# Fitting a minibinder to a DNA ligase domain

A surface that mixes positive charges with nonpolar side chains poses a chemical problem: a binder must displace water from both and compensate for the interactions lost. The N-terminal domain of an ATP-dependent DNA ligase presented such a site to a 93-residue minibinder. All structures and binding outcomes here were computed, not measured.

Target sequence: MPRFVVQEHHARRLHWDLRLEMDNVLKSWALPKGVPEKRGVKRLAIETEDHDLSYIDFEGRIPEGMYGAGEVKIWDSGEYELLERTENKIKFLAKGRKMNGEYVLIKTKVGWLLMKA

Starting binder: GIVELSDEVEFEADDNDDVIVKLDKYMDKYEKKAKKIVKKKPKGDLKVLFNVKYTIKFKKDPSKKLIVKAKHYLFANSNTGDLDALPHYTVVN

Predicted starting complex, target first:
């Protein structure tokens, strides 16, 4: 069963990174306000670069340099079940301690949204 | 609704740390612009995207320049008052 992680990233701008094991990489989105807390709440999700699968367990400091330096902590992790996937939609059942239940990533013209179903 | 805009910005920097500080100031500027757009919008969700090309010159080495393309993503939910904002930067050169 594929895994997910949400990493809390204490950079210049606090944000969370959602990563899904998919296509032999970590498909990744930055979440400026984190994972939606309640059904129907929509949050901006910014698709970022794929990461190696081994990054899923990373905690520690990203060295000073270009944008993104700072402390990374695991906020939540677990397995997920893929429910639907198209070019513009990823629906999944997350099995984390904090991120649990059905979530949908929806691609729009100007970025993605993450929503708790 | 969706609003997508483009901009080009040039600035000088002392070093990479100064680049980061100044890019953060521009992020604040585009966040303020997006808030003004949201105030004028009818009720409902609004997504704003600023596509910005930054050309950055270095005071200590005028032959160097850094080209950064930025997407300043902003999502405003007019029903809840929430604003989600974060830029994504790509170095071109």
């Amino acid at each position: 069963m594929p895994r997910f992680v949400v990493q809390e990233h204490h950079a210049r701008r606090l944000h969370w990174d959602l990563r899904l094991e998919m296509d032999n990489v970590l498909k990744s989105w930055a979440l400026p306000k984190g994972v939606p807390e309640k059904r129907g709440v929509k949050r901006l999700a910014i698709e970022t670069e794929d990461h190696d699968l081994s990054y899923i367990d990373f905690e520690g400091r990203i060295p000073e340099g270009m944008y993104g330096a700072g402390e990374v902590k695991i906020w939540d992790s677990g397995e997920y079940e893929l429910l639907e996937r198209t070019e513009n939609k990823i629906k999944f059942l997350a099995k984390g301690r904090k991120m649990n239940g059905e979530y949908v990533l929806i691609k729009t013209k100007v970025g993605w949204l993450l929503m708790k179903a | 609704g969706i609003v997508e805009l483009s901009d080009e910005v040039e600035f000088e920097a002392d070093d990479n740390d100064d680049v980061i500080v100044k890019l953060d100031k521009y992020m604040d500027k585009y966040e303020k612009k997006a808030k003004k757009i949201v105030k004028k919008k009818p009720k409902g969700d609004l997504k704003v995207l600023f596509n910005v090309k930054y050309t950055i010159k270095f005071k200590k080495d005028p032959s160097k320049k850094l080209i950064v393309k930025a997407k300043h993503y902003l999502f405003a939910n007019s029903n809840t008052g929430d604003l989600d904002a974060l830029p994504h930067y790509t170095v071109v050169n």

Each design was made from the running best, initially the starting binder. Changed residues belong to the binder, and their contact partners to the target.

## Design 1

Asp84Trp was paired with Pro87Ile. Asp84 had packed against Lys33, formed a salt bridge with Arg43 and hydrogen-bonded to the Leu44 backbone; Pro87 had no steady partner. The pair was expected to weaken the complex greatly. No reliable binding arrangement emerged, so neither change could be blamed alone.

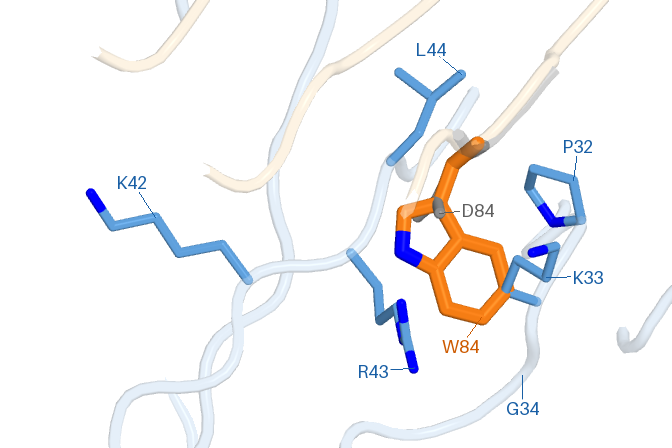
Asp84Trp overlaid on the earlier pose near target Lys33, Arg43 and Leu44, with the old side chain gray, the new orange and target residues blue. Here and below, any dashes link polar atoms that lie close in one sampled model; the text follows the consensus of the predictions, so the two can differ.

## Design 2

Lys47Phe and Phe75Tyr altered the second and third strands. Lys47 had touched Thr108 and Val110, while Phe75 lay against Lys42, Leu44 and Leu113. Our calculations indicated that the pair strongly favored complex formation, making this the running best. Phe47 contacted Leu44, Val110, Gly111 and Leu113, while Tyr75 lost Leu44. An aromatic ring probably suited this nonpolar patch better than lysine.

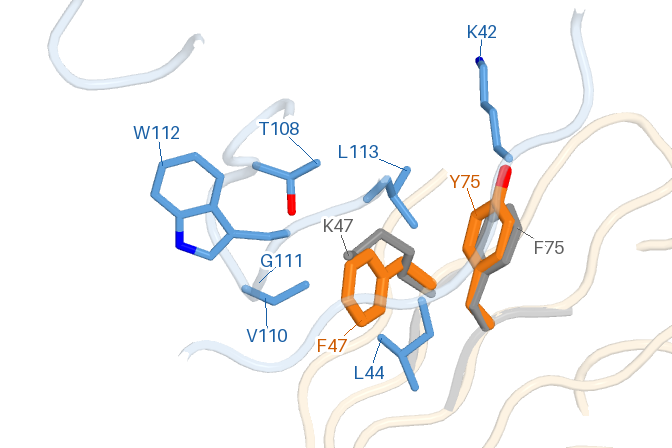
Lys47Phe and Phe75Tyr near target Lys42, Leu44, Val110 and Leu113.

## Design 3

Glu31Pro replaced a helix residue salt-bridged to Arg13, and Leu86Arg a fourth-strand residue nestled among Arg13, His15, Pro32 and Ile46. Binding was predicted to be far looser than for the running best. The binder could not be placed confidently. Proline may have disrupted the helix, or target Arg13 may have repelled the new arginine.

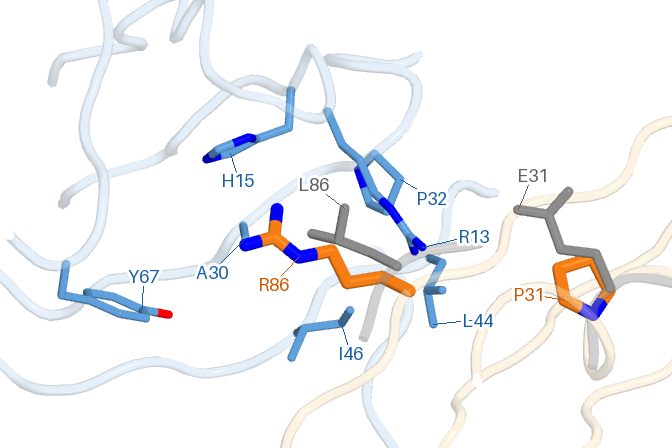
Leu86Arg and Glu31Pro near target Arg13, His15, Pro32 and Ile46.

## Design 4

Met27Gln and Leu49Trp changed residues resting on Arg13 and Val110, respectively. A much weaker complex was expected. Both replacements kept those partners, although binder Glu4 lost Val110. Tryptophan may have crowded that target loop, but the contacts explained little.

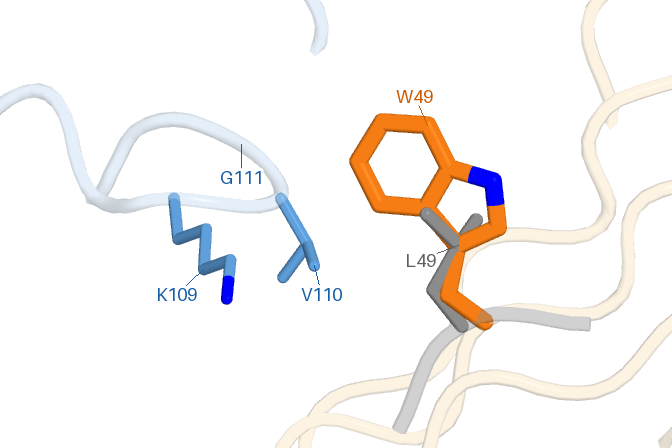
Leu49Trp near target Lys109, Val110 and Gly111.

## Design 5

Tyr73Val and Leu74Lys altered the third strand, where Tyr73 spanned Leu44 and Ile46 and Leu74 grazed Leu44. In our calculations, the pair strongly disfavored complex formation. Val73 reached only Leu44, Lys74 had no steady partner, and binder Phe47 lost Leu44 and Gly111. Valine was probably too short to cover this surface.

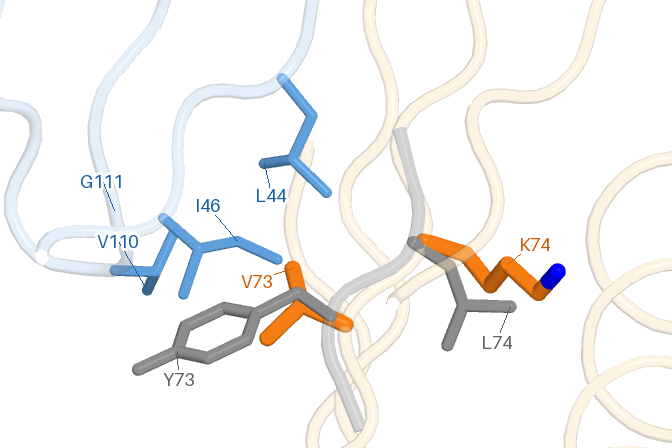
Tyr73Val and Leu74Lys near target Leu44 and Ile46.

## Design 6

Val21Asp replaced a helix residue that brushed Arg12, and Tyr75Phe altered the ring lying against Lys42 and Leu113. Predicted binding was tighter, and this became the running best. Asp21 formed a salt bridge with Arg12, Phe75 kept both partners, and binder Pro87 gained contact with Arg13. The charge pair plausibly helped, though its effect was not isolated.

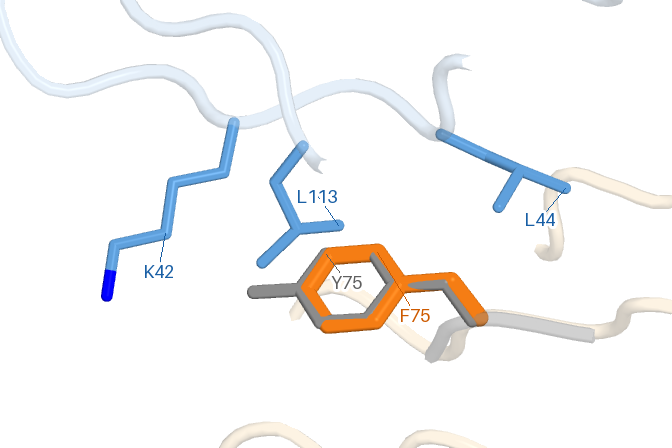
Tyr75Phe near target Lys42, Leu44 and Leu113.

## Design 7

Ile20Glu, Asn77Asp and Thr80Asp added negative charge. Ile20 had touched Arg12, Met66 and Tyr67, Asn77 had hydrogen-bonded to the Lys42 backbone, and Thr80 had touched Val41. The changes were expected to weaken the complex. The acids paired with Arg12, Lys42 and Arg43, respectively, but binder Asp82 lost its bridge to Arg43. The new bridges perhaps failed to repay the cost of dehydrating the acids.

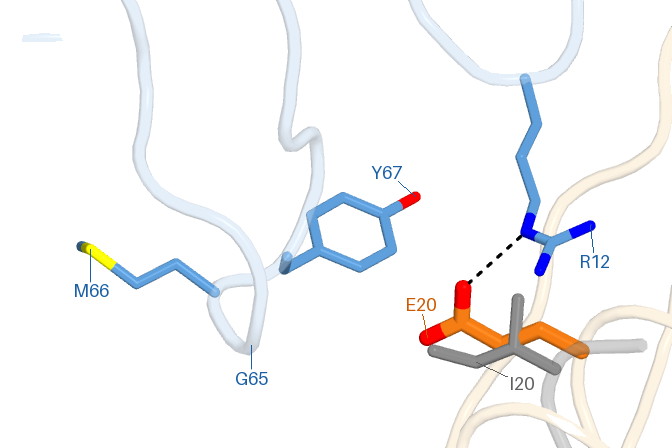
Ile20Glu near target Arg12, Met66 and Tyr67.

## Design 8

Phe75Trp enlarged the ring against Lys42 and Leu113, while Leu86Val shortened the side chain among Arg13, His15, Pro32 and Ile46. Our calculations indicated that complex formation was strongly disfavored. Trp75 added Leu44, but binder Tyr73 lost it, and Val86 no longer reached Arg13 or His15. Valine probably left its pocket underfilled.

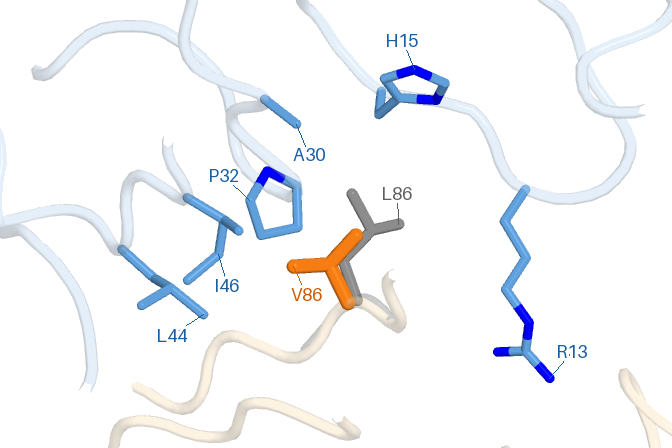
Leu86Val near target Arg13, His15, Pro32 and Ile46.

## Design 9

Ile20Val trimmed the residue touching Arg12, Met66 and Tyr67, and Tyr73Met replaced the ring across Leu44 and Ile46. Modelled binding was far looser than for the running best. Val20 lost Tyr67, and Met73 lost Leu44. Like valine earlier, methionine reached only part of the tyrosine's patch, suggesting that the ring's breadth mattered.

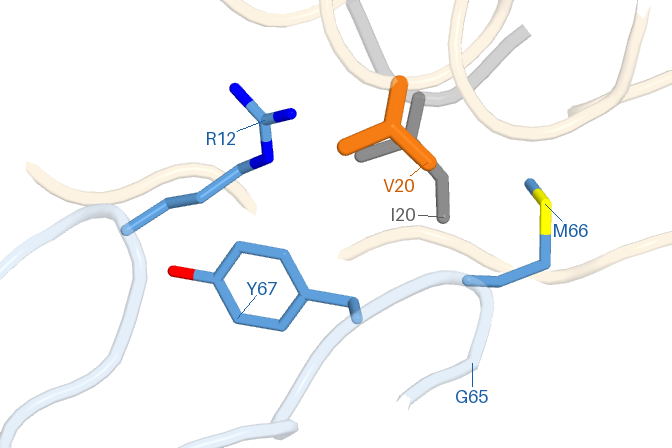
Ile20Val near target Arg12, Met66 and Tyr67.

## Design 10

Met27Ala accompanied Leu83Ile and Ala85Tyr. Met27 had rested on Arg13; in the fourth strand, Leu83 had grazed Lys33, and Ala85 had brushed Pro32 and Leu44. The changes were expected to strengthen the complex and entered the running best. Ile83 made a backbone hydrogen bond to Lys33, while Ala27 and Tyr85 touched the target only lightly. Binder Glu31 and Asp84 lost their salt bridges, so the contacts did not readily explain the gain.

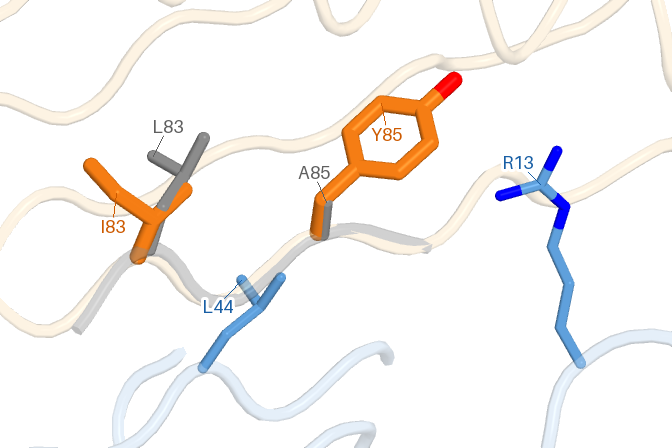
Ala85Tyr and Leu83Ile with target Arg13 and Leu44.

## Design 11

Ile20Met changed the residue against Arg12, Met66 and Tyr67, and Lys41Tyr a loop residue without a steady partner. Our calculations indicated a roughly neutral effect on complex formation, and neither change was kept. Met20 retained only Arg12, and Tyr41 made no lasting contact. Packing from position 20 onto Met66 and Tyr67 thus seemed dispensable.

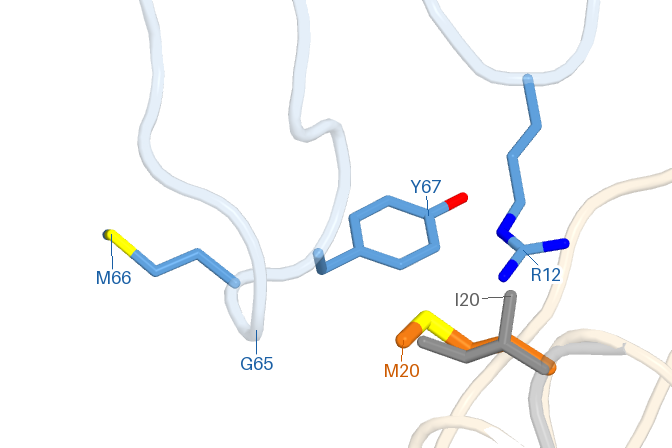
Ile20Met near target Arg12, Met66 and Tyr67.

## Design 12

Tyr85Phe was combined with Leu86Val. Tyr85 had skimmed Arg13, Pro32 and Leu44, while Leu86 sat among Arg13, His15, Pro32 and Ile46. Predicted binding was far looser than for the running best. Phe85 lost Arg13, Val86 again fell short of Arg13 and His15, and binder Asp28 lost its bridge to Arg13. The repeat suggested that leucine's reach mattered, although valine was never tested alone.

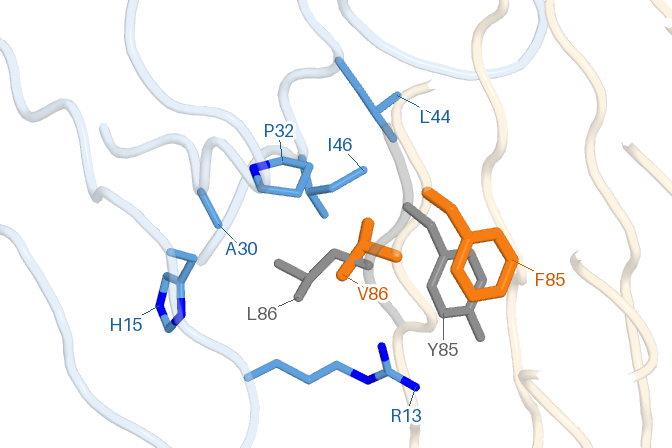
Leu86Val and Tyr85Phe near target Arg13, His15 and Pro32.

## Design 13

Ala27Gln lengthened a residue just touching Arg13, and Asp82Ile replaced an acid paired with Arg43. Together they were expected to weaken the complex. Gln27 hydrogen-bonded to Arg13 and Tyr67, but binder Asp24 lost its bonds to Arg13, and Ile82 merely grazed Lys33 and Arg43. The lost interactions probably outweighed the gains, which included a restored bridge from binder Glu31 to Arg13.

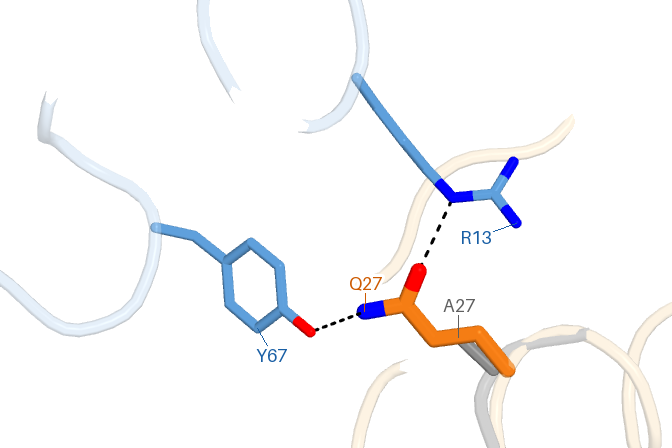
Ala27Gln near target Arg13 and Tyr67.

## Design 14

Asn16Glu, Asp17Lys and Pro87Asp came together. Asn16 had hydrogen-bonded to the Gly65 backbone, Asp17 had no steady partner, and Pro87 had leaned on Arg13. In our calculations, the changes disfavored complex formation. Asp87 paired with Arg13, but Glu16 lost the hydrogen bond, and Lys17 sat near Arg12, which lost its bridge to binder Asp24. Repulsion between like charges may have contributed.

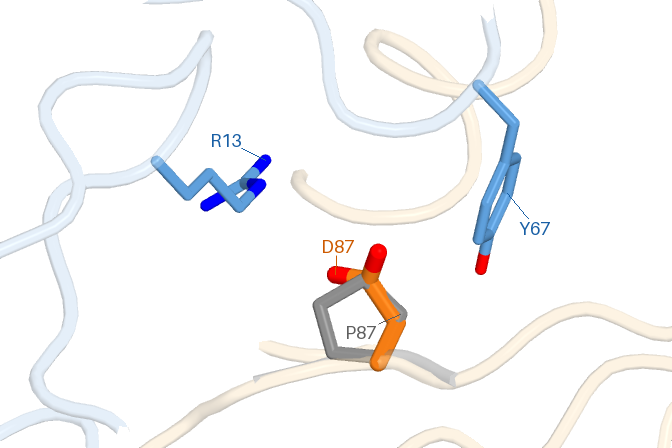
Pro87Asp near target Arg13 and Tyr67.

## Design 15

Ala27Tyr joined Tyr73Val and Leu86Asp. Ala27 had brushed Arg13, Tyr73 had covered Leu44 and Ile46, and Leu86 had contacted Arg13, His15, Pro32 and Ile46. Computed binding was far looser than for the running best. Tyr27 lay against Arg13, but Val73 kept only Leu44 and Asp86 only Ile46. Thinner nonpolar packing was the likely cause.

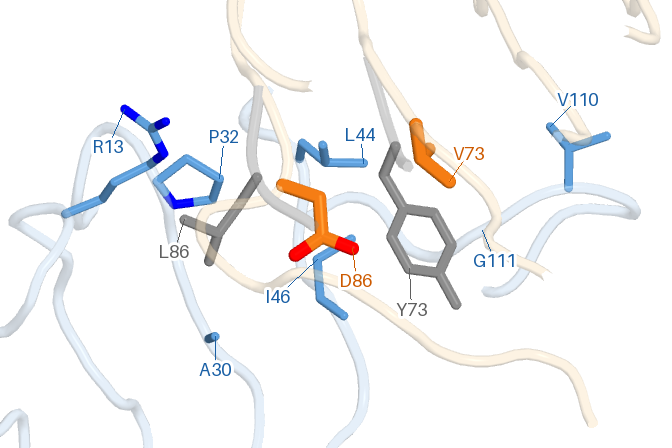
Leu86Asp and Tyr73Val near target Pro32, Leu44 and Ile46.

## Design 16

Glu31Pro was paired with Asp84Leu. Glu31 had only grazed Arg13, whereas Asp84 had touched Lys33 and Leu44 and hydrogen-bonded to the latter's backbone. The pair was expected to weaken the complex greatly. No dependable placement emerged. Leucine's side chain cannot make that hydrogen bond and proline tends to break helices, so either could have been responsible.

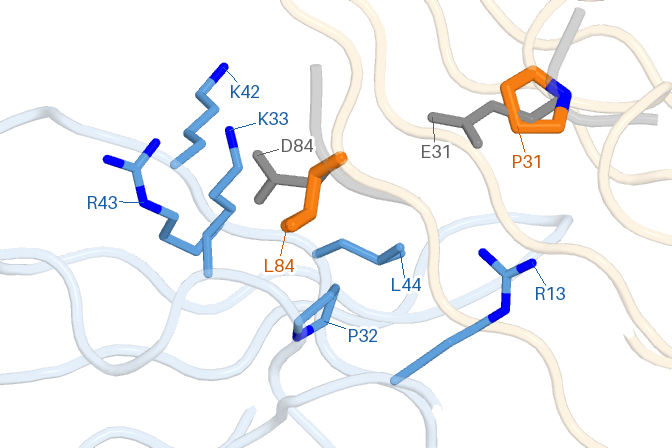
Asp84Leu and Glu31Pro overlaid on the earlier pose near target Arg13, Lys33 and Leu44.

## What the target wants from a binder

Design 10 was the overall best, with a confidently modelled interface and far better predicted binding than the start. It carried Val21Asp, Met27Ala, Lys47Phe, Leu83Ile and Ala85Tyr; position 75 had returned to phenylalanine.

Final binder: GIVELSDEVEFEADDNDDVIDKLDKYADKYEKKAKKIVKKKPKGDLFVLFNVKYTIKFKKDPSKKLIVKAKHYLFANSNTGDIDYLPHYTVVN

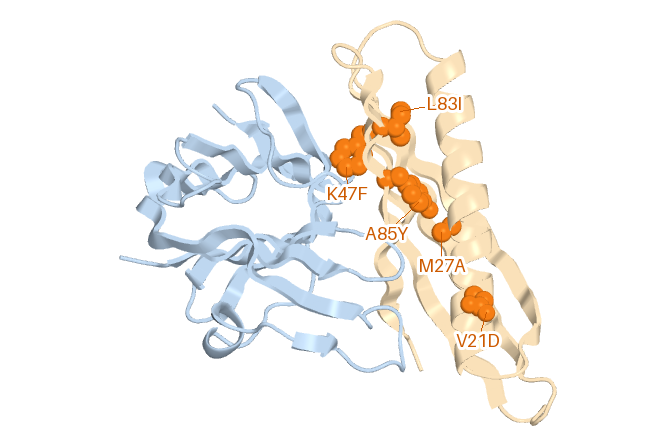
The final complex, with the target pale blue, the binder pale orange and side chains differing from the start as orange spheres.

Because changes came in groups, individual preferences remained inferences. The predictions favored broad nonpolar coverage: aromatic rings at binder positions 47, 73 and 75 across target Leu44, Ile46, Val110 and Leu113, and leucine at 86 reaching Arg13, His15, Pro32 and Ile46. Around this core they favored acids at binder positions 21, 24 and 28 facing Arg12 and Arg13, at 82 facing Arg43, and at 84 accepting a hydrogen bond from the Leu44 backbone.

They disfavored designs with smaller side chains at binder position 73, shorter or charged ones at 86, nonpolar ones at 82 or 84, tryptophan at 49, proline at 31, or lysine near target Arg12. Extra salt bridges did not reliably improve predicted binding when existing interactions were lost in exchange.